Interviewer: The target is an Imm33-like domain-containing protein from Paraburkholderia.

Target sequence: MKNKSDTLEDLQKETCRKYDLSAIAPEGTVAVALDTIGKFPIYGERVALKDGEEVSWFFHCKSFFSKVDSYKSVQTEQLKDILPAASKFLGLPHGSGFVLDAEGNEQVWAIQNGAMGVRVQSHI

Starting minibinder: NEELTEEEIEIMEEMMEEFEEEMTEIMDDEELSKEEKKEIIYEYLNFFARLYNSSPSSEARRFIMQMISMAVTFLWMLQ

Folding the sequences together gives this model.
């Protein structure tokens, strides 16, 4: 681990580059299913924003899905304290998501470009 | 356009459970090769990507993305 200002932003850019995706800065607020924190796998989905929406990121753990009522708004800069392993993925573009297991294995996917497409990335 | 109604949320949740059951059946099917299972999962992923792009609701898109996450998890298990 580098011991100075290698920033979360740099790590986010590196993560996006790893999967051949353009980094997009996260919004100031994210949604987290707080009652699931501490469990695995960790899931994140970044939904395209519509007019007036300010939250694109949704994080939850263990279960494949989380109910609407489970999500709580969290300041994005607090994610490193609540769900530190997910922070490097914050730059993934809208239409992307990830799955992270307890062993540190990760998988990133993205819907990209125009009419449609599916990108599934396996680290291995 | 609008947030999903309570009934619509219930339907989406039922669809996710049904999809999980279907994926489990595919994974347990001994007549399918690993490659055939992967092909089926990729077809679902392509379908979900189209559904996501055509969805007018952010909440519906969130549910669709969770189904994508499930499908990706099963694909990962085949690696």
């Amino acid at each position: 681990m580098k011991n100075k200002s290698d920033t979360l932003e740099d790590l986010q850019k590196e993560t996006c580059r790893k999967y051949d995706l353009s980094a997009i800065a996260p919004e100031g607020t994210v949604a987290v299913a707080l009652d699931t924190i501490g469990k695995f796998p960790i899931y994140g989905e970044r939904v395209a924003l519509k007019d007036g929406e300010e939250v694109s990121w949704f994080f939850h753990c263990k279960s494949f899905f989380s109910k609407v009522d489970s999500y709580k708004s969290v300041q994005t800069e607090q994610l490193k304290d609540i769900l530190p392993a997910a922070s490097k993925f914050l730059g993934l573009p809208h239409g992307s998501g990830f799955v992270l297991d307890a062993e540190g294995n990760e998988q990133v996917w993205a819907i990209q470009n125009g009419a449609m497409g599916v990108r599934v990335q396996s680290h291995i | 356009n609008e947030e999903l109604t309570e009934e619509e949320i219930e339907i989406m949740e039922e669809m996710m459970e049904e999809f999980e059951e279907e994926m489990t059946e595919i994974m347990d099917d001994e007549e399918l090769s690993k490659e055939e299972k992967k092909e089926i999962i990729y077809e679902y992923l392509n379908f979900f990507a189209r559904l996501y792009n055509s969805s007018p609701s952010s909440e519906a898109r969130r549910f669709i993305m969770q189904m994508i996450s499930m499908a990706v998890t099963f694909l990962w298990m085949l690696q």

Every structure and outcome here is predicted by a model, not measured in an experiment.

The first design makes E59D and R62E in binder helix 3. Glu59 grazes target Val68, while Arg62 lies against target Val47, Phe58 and Tyr71 and hydrogen-bonds to the Ser66 backbone. What happens?

Designer: The pair is predicted to impair binding greatly. Asp59 rests on target Val68, but Glu62 loses the backbone bond and sits near target Glu45, so repulsion between negative charges is a likely cause.

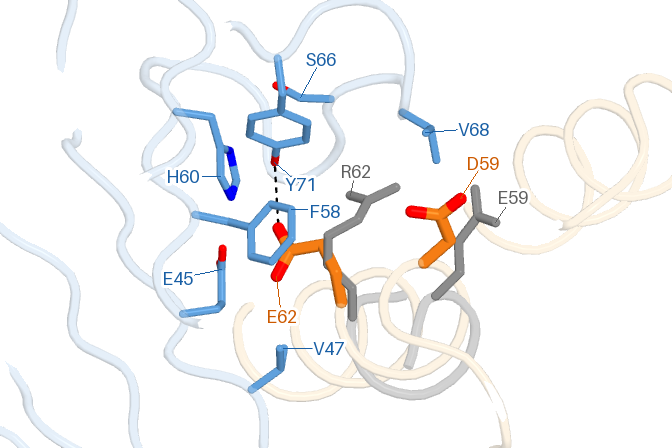
R62E and E59D near target Glu45, Phe58 and Val68, with old side chains gray, new ones orange and target residues blue. The close-ups each come from a single predicted structure, whose polar contacts are dashed; the description keeps to bonds found in a majority of the models.

Interviewer: Back on the starting binder, what about I9V, F63W and F74L? Ile9 in helix 1 and Phe63 in helix 3 brush target Val68, and Phe74 meets target Phe64.

Designer: That design is inferior by the score. Val9 has no steady partner, Trp63 reaches target Lys67, and Leu74 touches target Phe64 and Phe65. Losing an aromatic pairing may matter, though no swap is isolated.

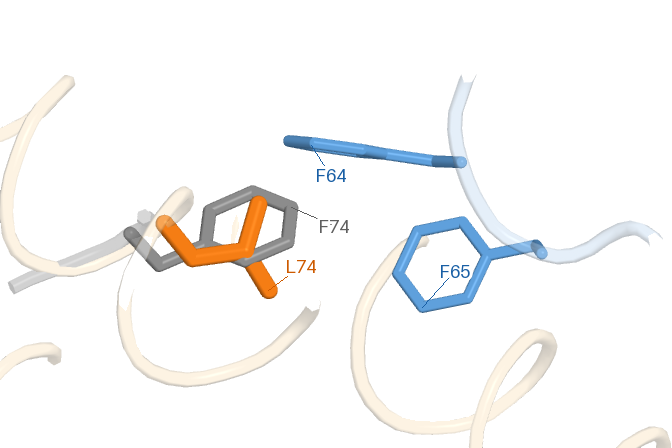
F74L beside target Phe64 and Phe65.

Interviewer: And E13F, R62F and M70I? Besides Arg62, these replace Glu13, which skims target Phe65 and Lys67, and Met70, which leans on target Phe64.

Designer: They are strongly disfavored by the calculation. Phe13 and Ile70 both contact target Phe65, and Phe62 keeps arginine's nonpolar neighbors without its hydrogen bond. The contacts don't explain so large a drop.

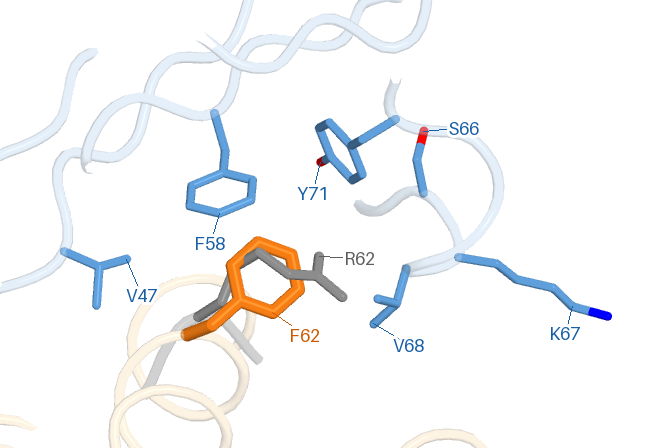
R62F among target Val47, Phe58, Val68 and Tyr71.

Interviewer: How do N53L and R61Y fare? Asn53 in helix 2 lightly touches target Ile111 and Gly114 through Met116, while Arg61 sits against the like-charged target Lys50.

Designer: They are computed to be unfavorable. Leu53 meets target Ile111 and Gly114, and Tyr61 hydrogen-bonds to target Lys50. However, binder Arg62 and Met65 both lose target Val47, which may outweigh those gains.

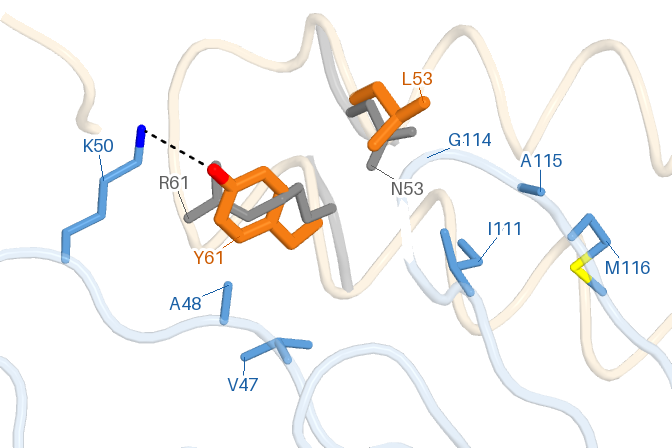
R61Y and N53L with target Val47, Lys50, Ile111 and Gly114.

Interviewer: Next come N46Y, R62Q and Q66V. Arg62 changes alongside Asn46, which grazes target Met116 and Val118, and Gln66, which contacts target Phe65 and hydrogen-bonds to Tyr71.

Designer: The score is essentially unchanged, so the start remains the working design. Tyr46 stays peripheral, Gln62 keeps target Val47 and Phe58, and Val66 keeps target Phe65. The lost hydrogen bonds seem dispensable in this combination.

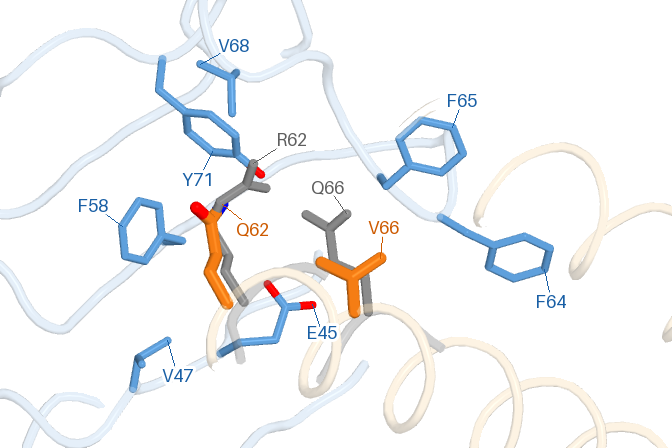
R62Q and Q66V near target Val47, Phe58, Phe65 and Tyr71.

Interviewer: What of A49K and M65F? Ala49 in helix 2 touches target Ile111 and Val118. Met65 in helix 3 nestles among target Glu45, Arg46, Val47, Gly95, Ser96 and Trp109.

Designer: This design is far inferior by the score. Lys49 shifts to target Ala115 and Met116, Phe65 reaches target Ile111, and binder Ser69 loses its hydrogen bond to target Glu45. The added bulk may disturb the fit.

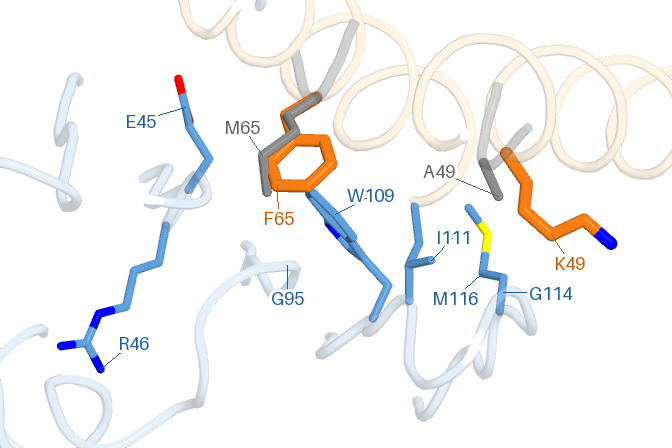
M65F and A49K with target Glu45, Trp109, Ile111 and Met116.

Interviewer: Suppose that methionine changes through M65W, along with L45I and T73L. Leu45 contacts target Val118, and Thr73 contacts target Phe64.

Designer: The set is predicted to impair binding severely. Ile45 keeps its partner, Leu73 moves to target Val99, and Trp65 hydrogen-bonds to target Glu45. Binder Tyr52, Ser58 and Arg62 all lose contacts, again suggesting crowding.

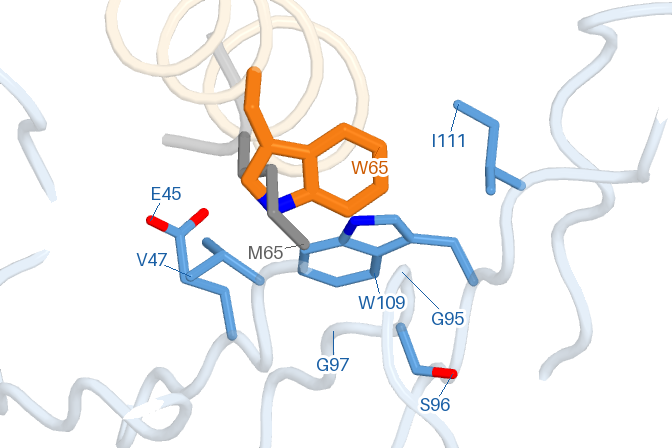
M65W among target Glu45, Gly95, Trp109 and Ile111.

Interviewer: What about R62H with W76F? Arg62 occupies its site by target Phe58, while Trp76, late in helix 3, spans target Val99, Asp101 and Asn105 through Gln107.

Designer: The pair is favored by the calculation and enters the working design. His62 keeps target Val47, Phe58 and Tyr71 and hydrogen-bonds to Glu45, while Phe76 retains target Asn105 and Gln107. A compact polar ring may suit the partly aromatic, partly acidic site at 62, but either swap could be responsible.

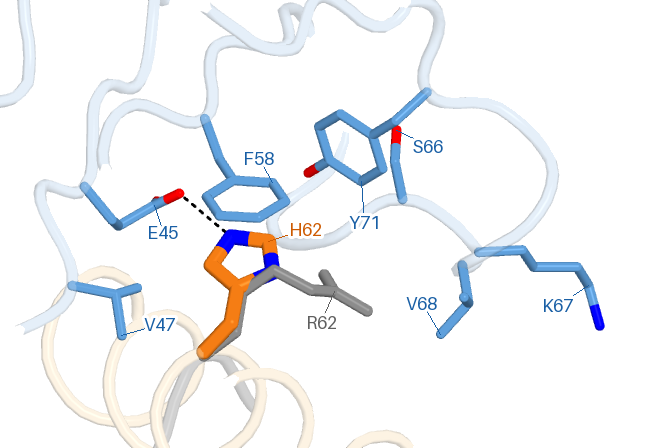
R62H with target Glu45, Val47, Phe58 and Tyr71.

Interviewer: From there, what do Y42W and S69L do? Tyr42 in helix 2 has no steady contact, and Ser69 sits loosely by target Tyr43, Glu45, Val99 and Trp109.

Designer: They are computed to be unfavorable. Trp42 gains target Met116 and Val118, and Leu69 meets target Tyr43, Phe64 and Trp109. Leucine may be too bulky or greasy beside the target's Glu45.

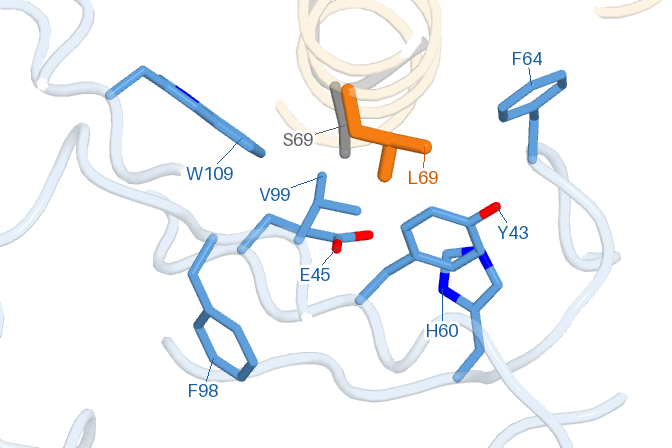
S69L near target Tyr43, Glu45, Phe64 and Trp109.

Interviewer: In helix 1, take E13R, M16K and E20D. Glu13 forms a salt bridge with target Lys67, while Met16 and Glu20 touch target Phe65 and Phe64, respectively.

Designer: By the score, the result is inferior. Lys16 and Asp20 still reach that aromatic loop, but Arg13 loses the salt bridge. Added positive charge probably suits the target's Lys67 poorly.

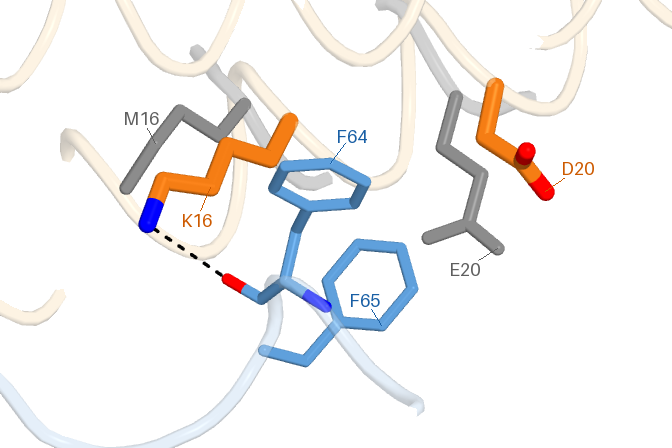
M16K and E20D beside target Phe64 and Phe65.

Interviewer: And R50W with F76S? Arg50 in helix 2 has no stable partner, and Phe76 rests on target Asn105 and Gln107.

Designer: Predicted binding hardly moves, and neither swap is kept. Trp50 finds no partner, while Ser76 still touches target Gln107, suggesting that a ring is optional there.

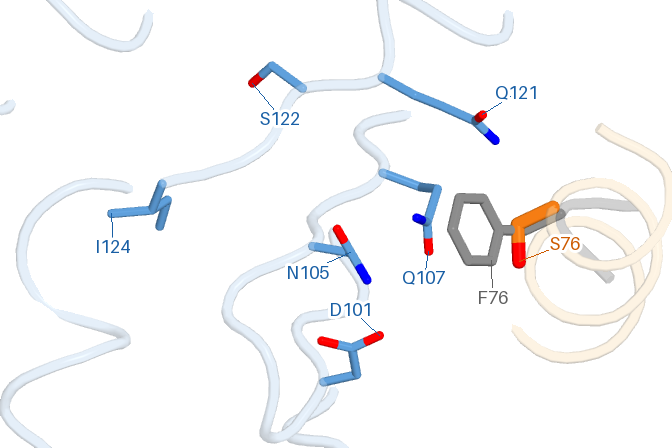
F76S near target Asn105 and Gln107.

Interviewer: What if Phe76 changes through F76T, with E20I and E59W? Glu20 lies against target Phe64, and Glu59 now has no lasting contact.

Designer: The calculation heavily disfavors that design. Ile20 keeps target Phe64, Thr76 keeps target Gln107, and Trp59 lands on target Phe58, Val68 and Tyr71. Binder Phe63, Gln66 and Met70 lose contacts with the adjoining target loop, so tryptophan may displace its neighbors.

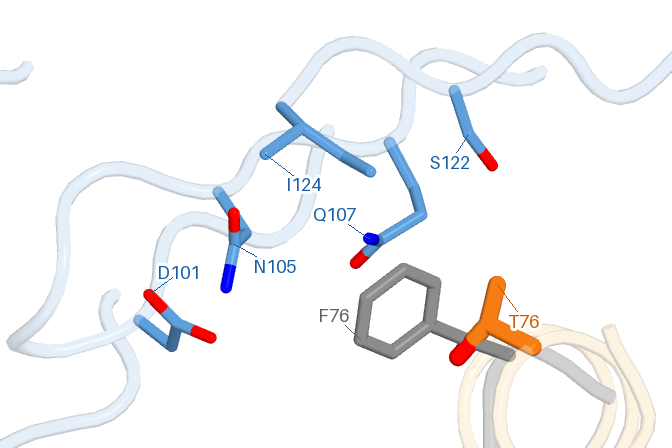
F76T near target Asp101, Asn105 and Gln107.

Interviewer: Consider P56K, M70I and T73A. The backbone of Pro56, in a binder loop, hydrogen-bonds to target Lys50. Met70 covers target Phe64 and Phe65, and Thr73 also meets Phe64.

Designer: Together they are computed to be highly unfavorable. Lys56 keeps the backbone bond and Ala73 touches target Tyr43 and Phe64, but Ile70 only grazes Phe64. Branched isoleucine may lack methionine's flexible reach.

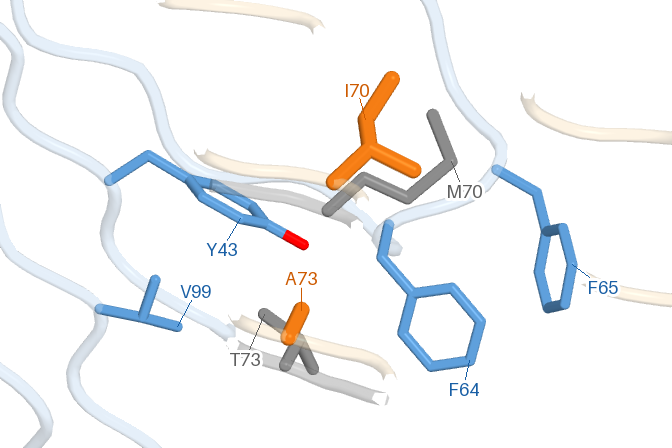
T73A and M70I with target Tyr43, Phe64 and Phe65.

Interviewer: How about F47E, M65A and T73A? Phe47 in helix 2 has no steady target contact, Met65 fills the site by target Glu45 and Trp109, and Thr73 adjoins target Phe64.

Designer: This set is predicted to improve binding and joins the working design. Glu47 stays off the interface, Ala65 retains target Glu45 and Trp109, and Ala73 retains target Phe64. Binder His62 loses target Glu45 and Val47, while binder Ile9 and Glu13 engage target Val68. Smaller side chains may let the helices settle differently, though no swap earns the credit alone.

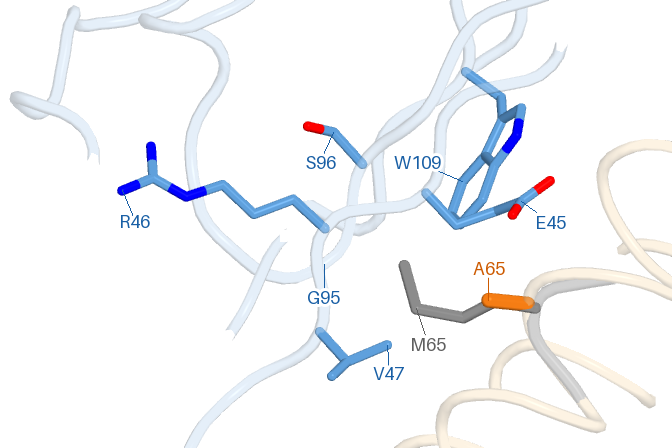
M65A among target Glu45, Val47, Gly95 and Trp109.

Interviewer: On that background, what about P56Q and F74Y? Pro56 now just brushes target Lys50, and Phe74 leans on target Phe64.

Designer: The calculation finds little difference, and the working design stands. Both new residues keep the old contacts, so tyrosine's ring probably serves as phenylalanine's does.

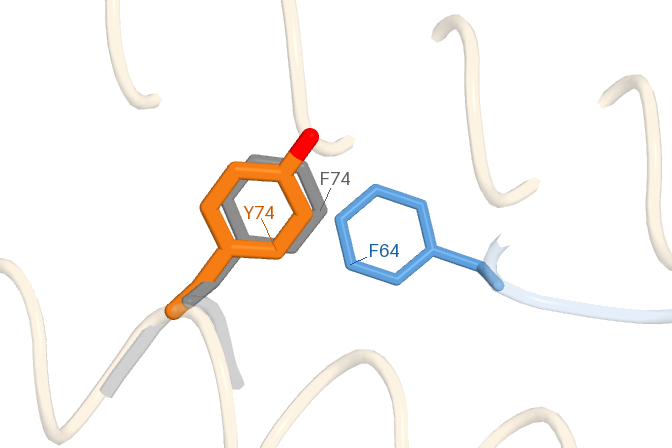
F74Y beside target Phe64.

Interviewer: And E10K with P56K? Glu10 in helix 1 lacks a steady partner, and Pro56 is again by target Lys50.

Designer: They are computed to be neutral and aren't carried forward. Lys10 remains unengaged, and the Lys56 backbone hydrogen-bonds to target Lys50, apparently adding little.

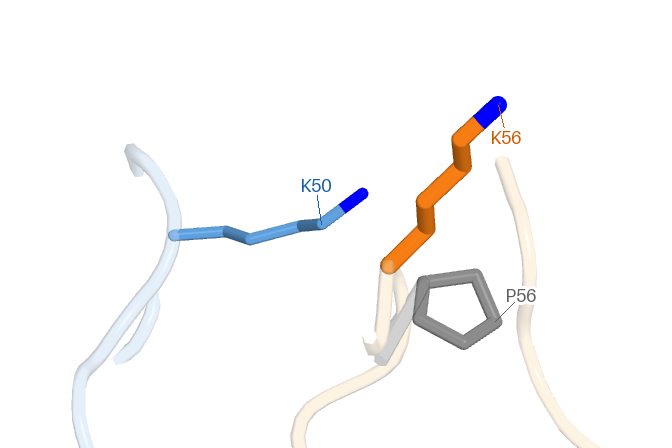
P56K beside target Lys50.

Interviewer: What if P56K comes with S58R? Ser58, early in helix 3, hydrogen-bonds to target Glu53.

Designer: The score is about level. Arg58 stretches along target Val47, Glu53 and Phe58 and bonds to the Val55 backbone, while Lys56 again makes its backbone bond. Ordering a long, charged side chain may cost what those contacts gain.

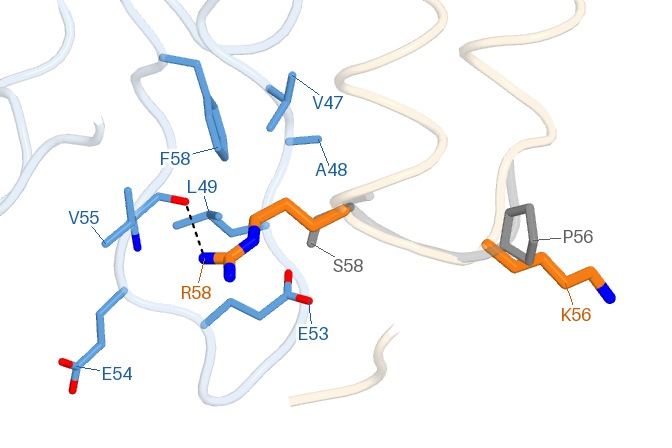
S58R and P56K near target Val47, Glu53, Val55 and Phe58.

Interviewer: Which design is best overall?

Designer: The working design carrying F47E, R62H, M65A, T73A and W76F. It is far superior to the start by the score, and its interface is confidently predicted.

Final sequence: NEELTEEEIEIMEEMMEEFEEEMTEIMDDEELSKEEKKEIIYEYLNEFARLYNSSPSSEARHFIAQMISMAVAFLFMLQ

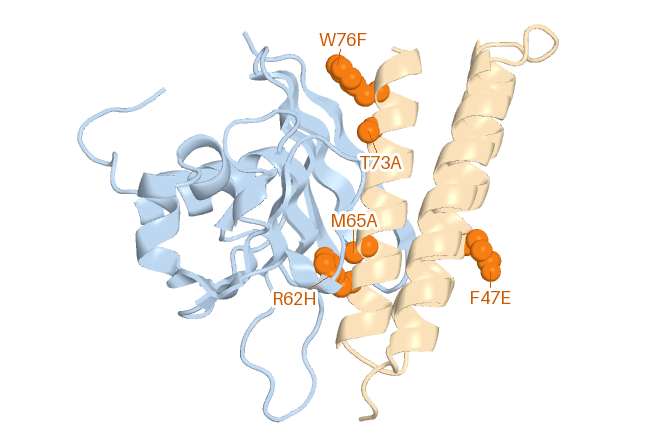
The final complex, with the target pale blue, the binder pale orange and side chains that differ from the start as orange spheres.

Interviewer: So what does this target want from a binder?

Designer: The predictions favor a helix 3 with small central residues: Ala65 and Ser69 against target Glu45 and Trp109, and Ala73 against target Phe64. Larger side chains surround them. Binder His62 meets target Phe58 and Tyr71, while binder Met16, Met70 and an aromatic residue at 74 cover the target's Phe64 and Phe65. Binder Ala49 and Tyr52 contact target Ile111, and the binder's acidic Glu13 lies by target Lys67. Binder positions 56 and 76 appear more tolerant.

The disfavored designs suggest avoiding glutamate or phenylalanine at binder position 62, large rings at 59 or 65, leucine at 69, isoleucine at 70 and positive charge at 13 and 16. Each warning is an inference from combined swaps, but overall the predictions favor a close, uncrowded fit over simply adding contacts.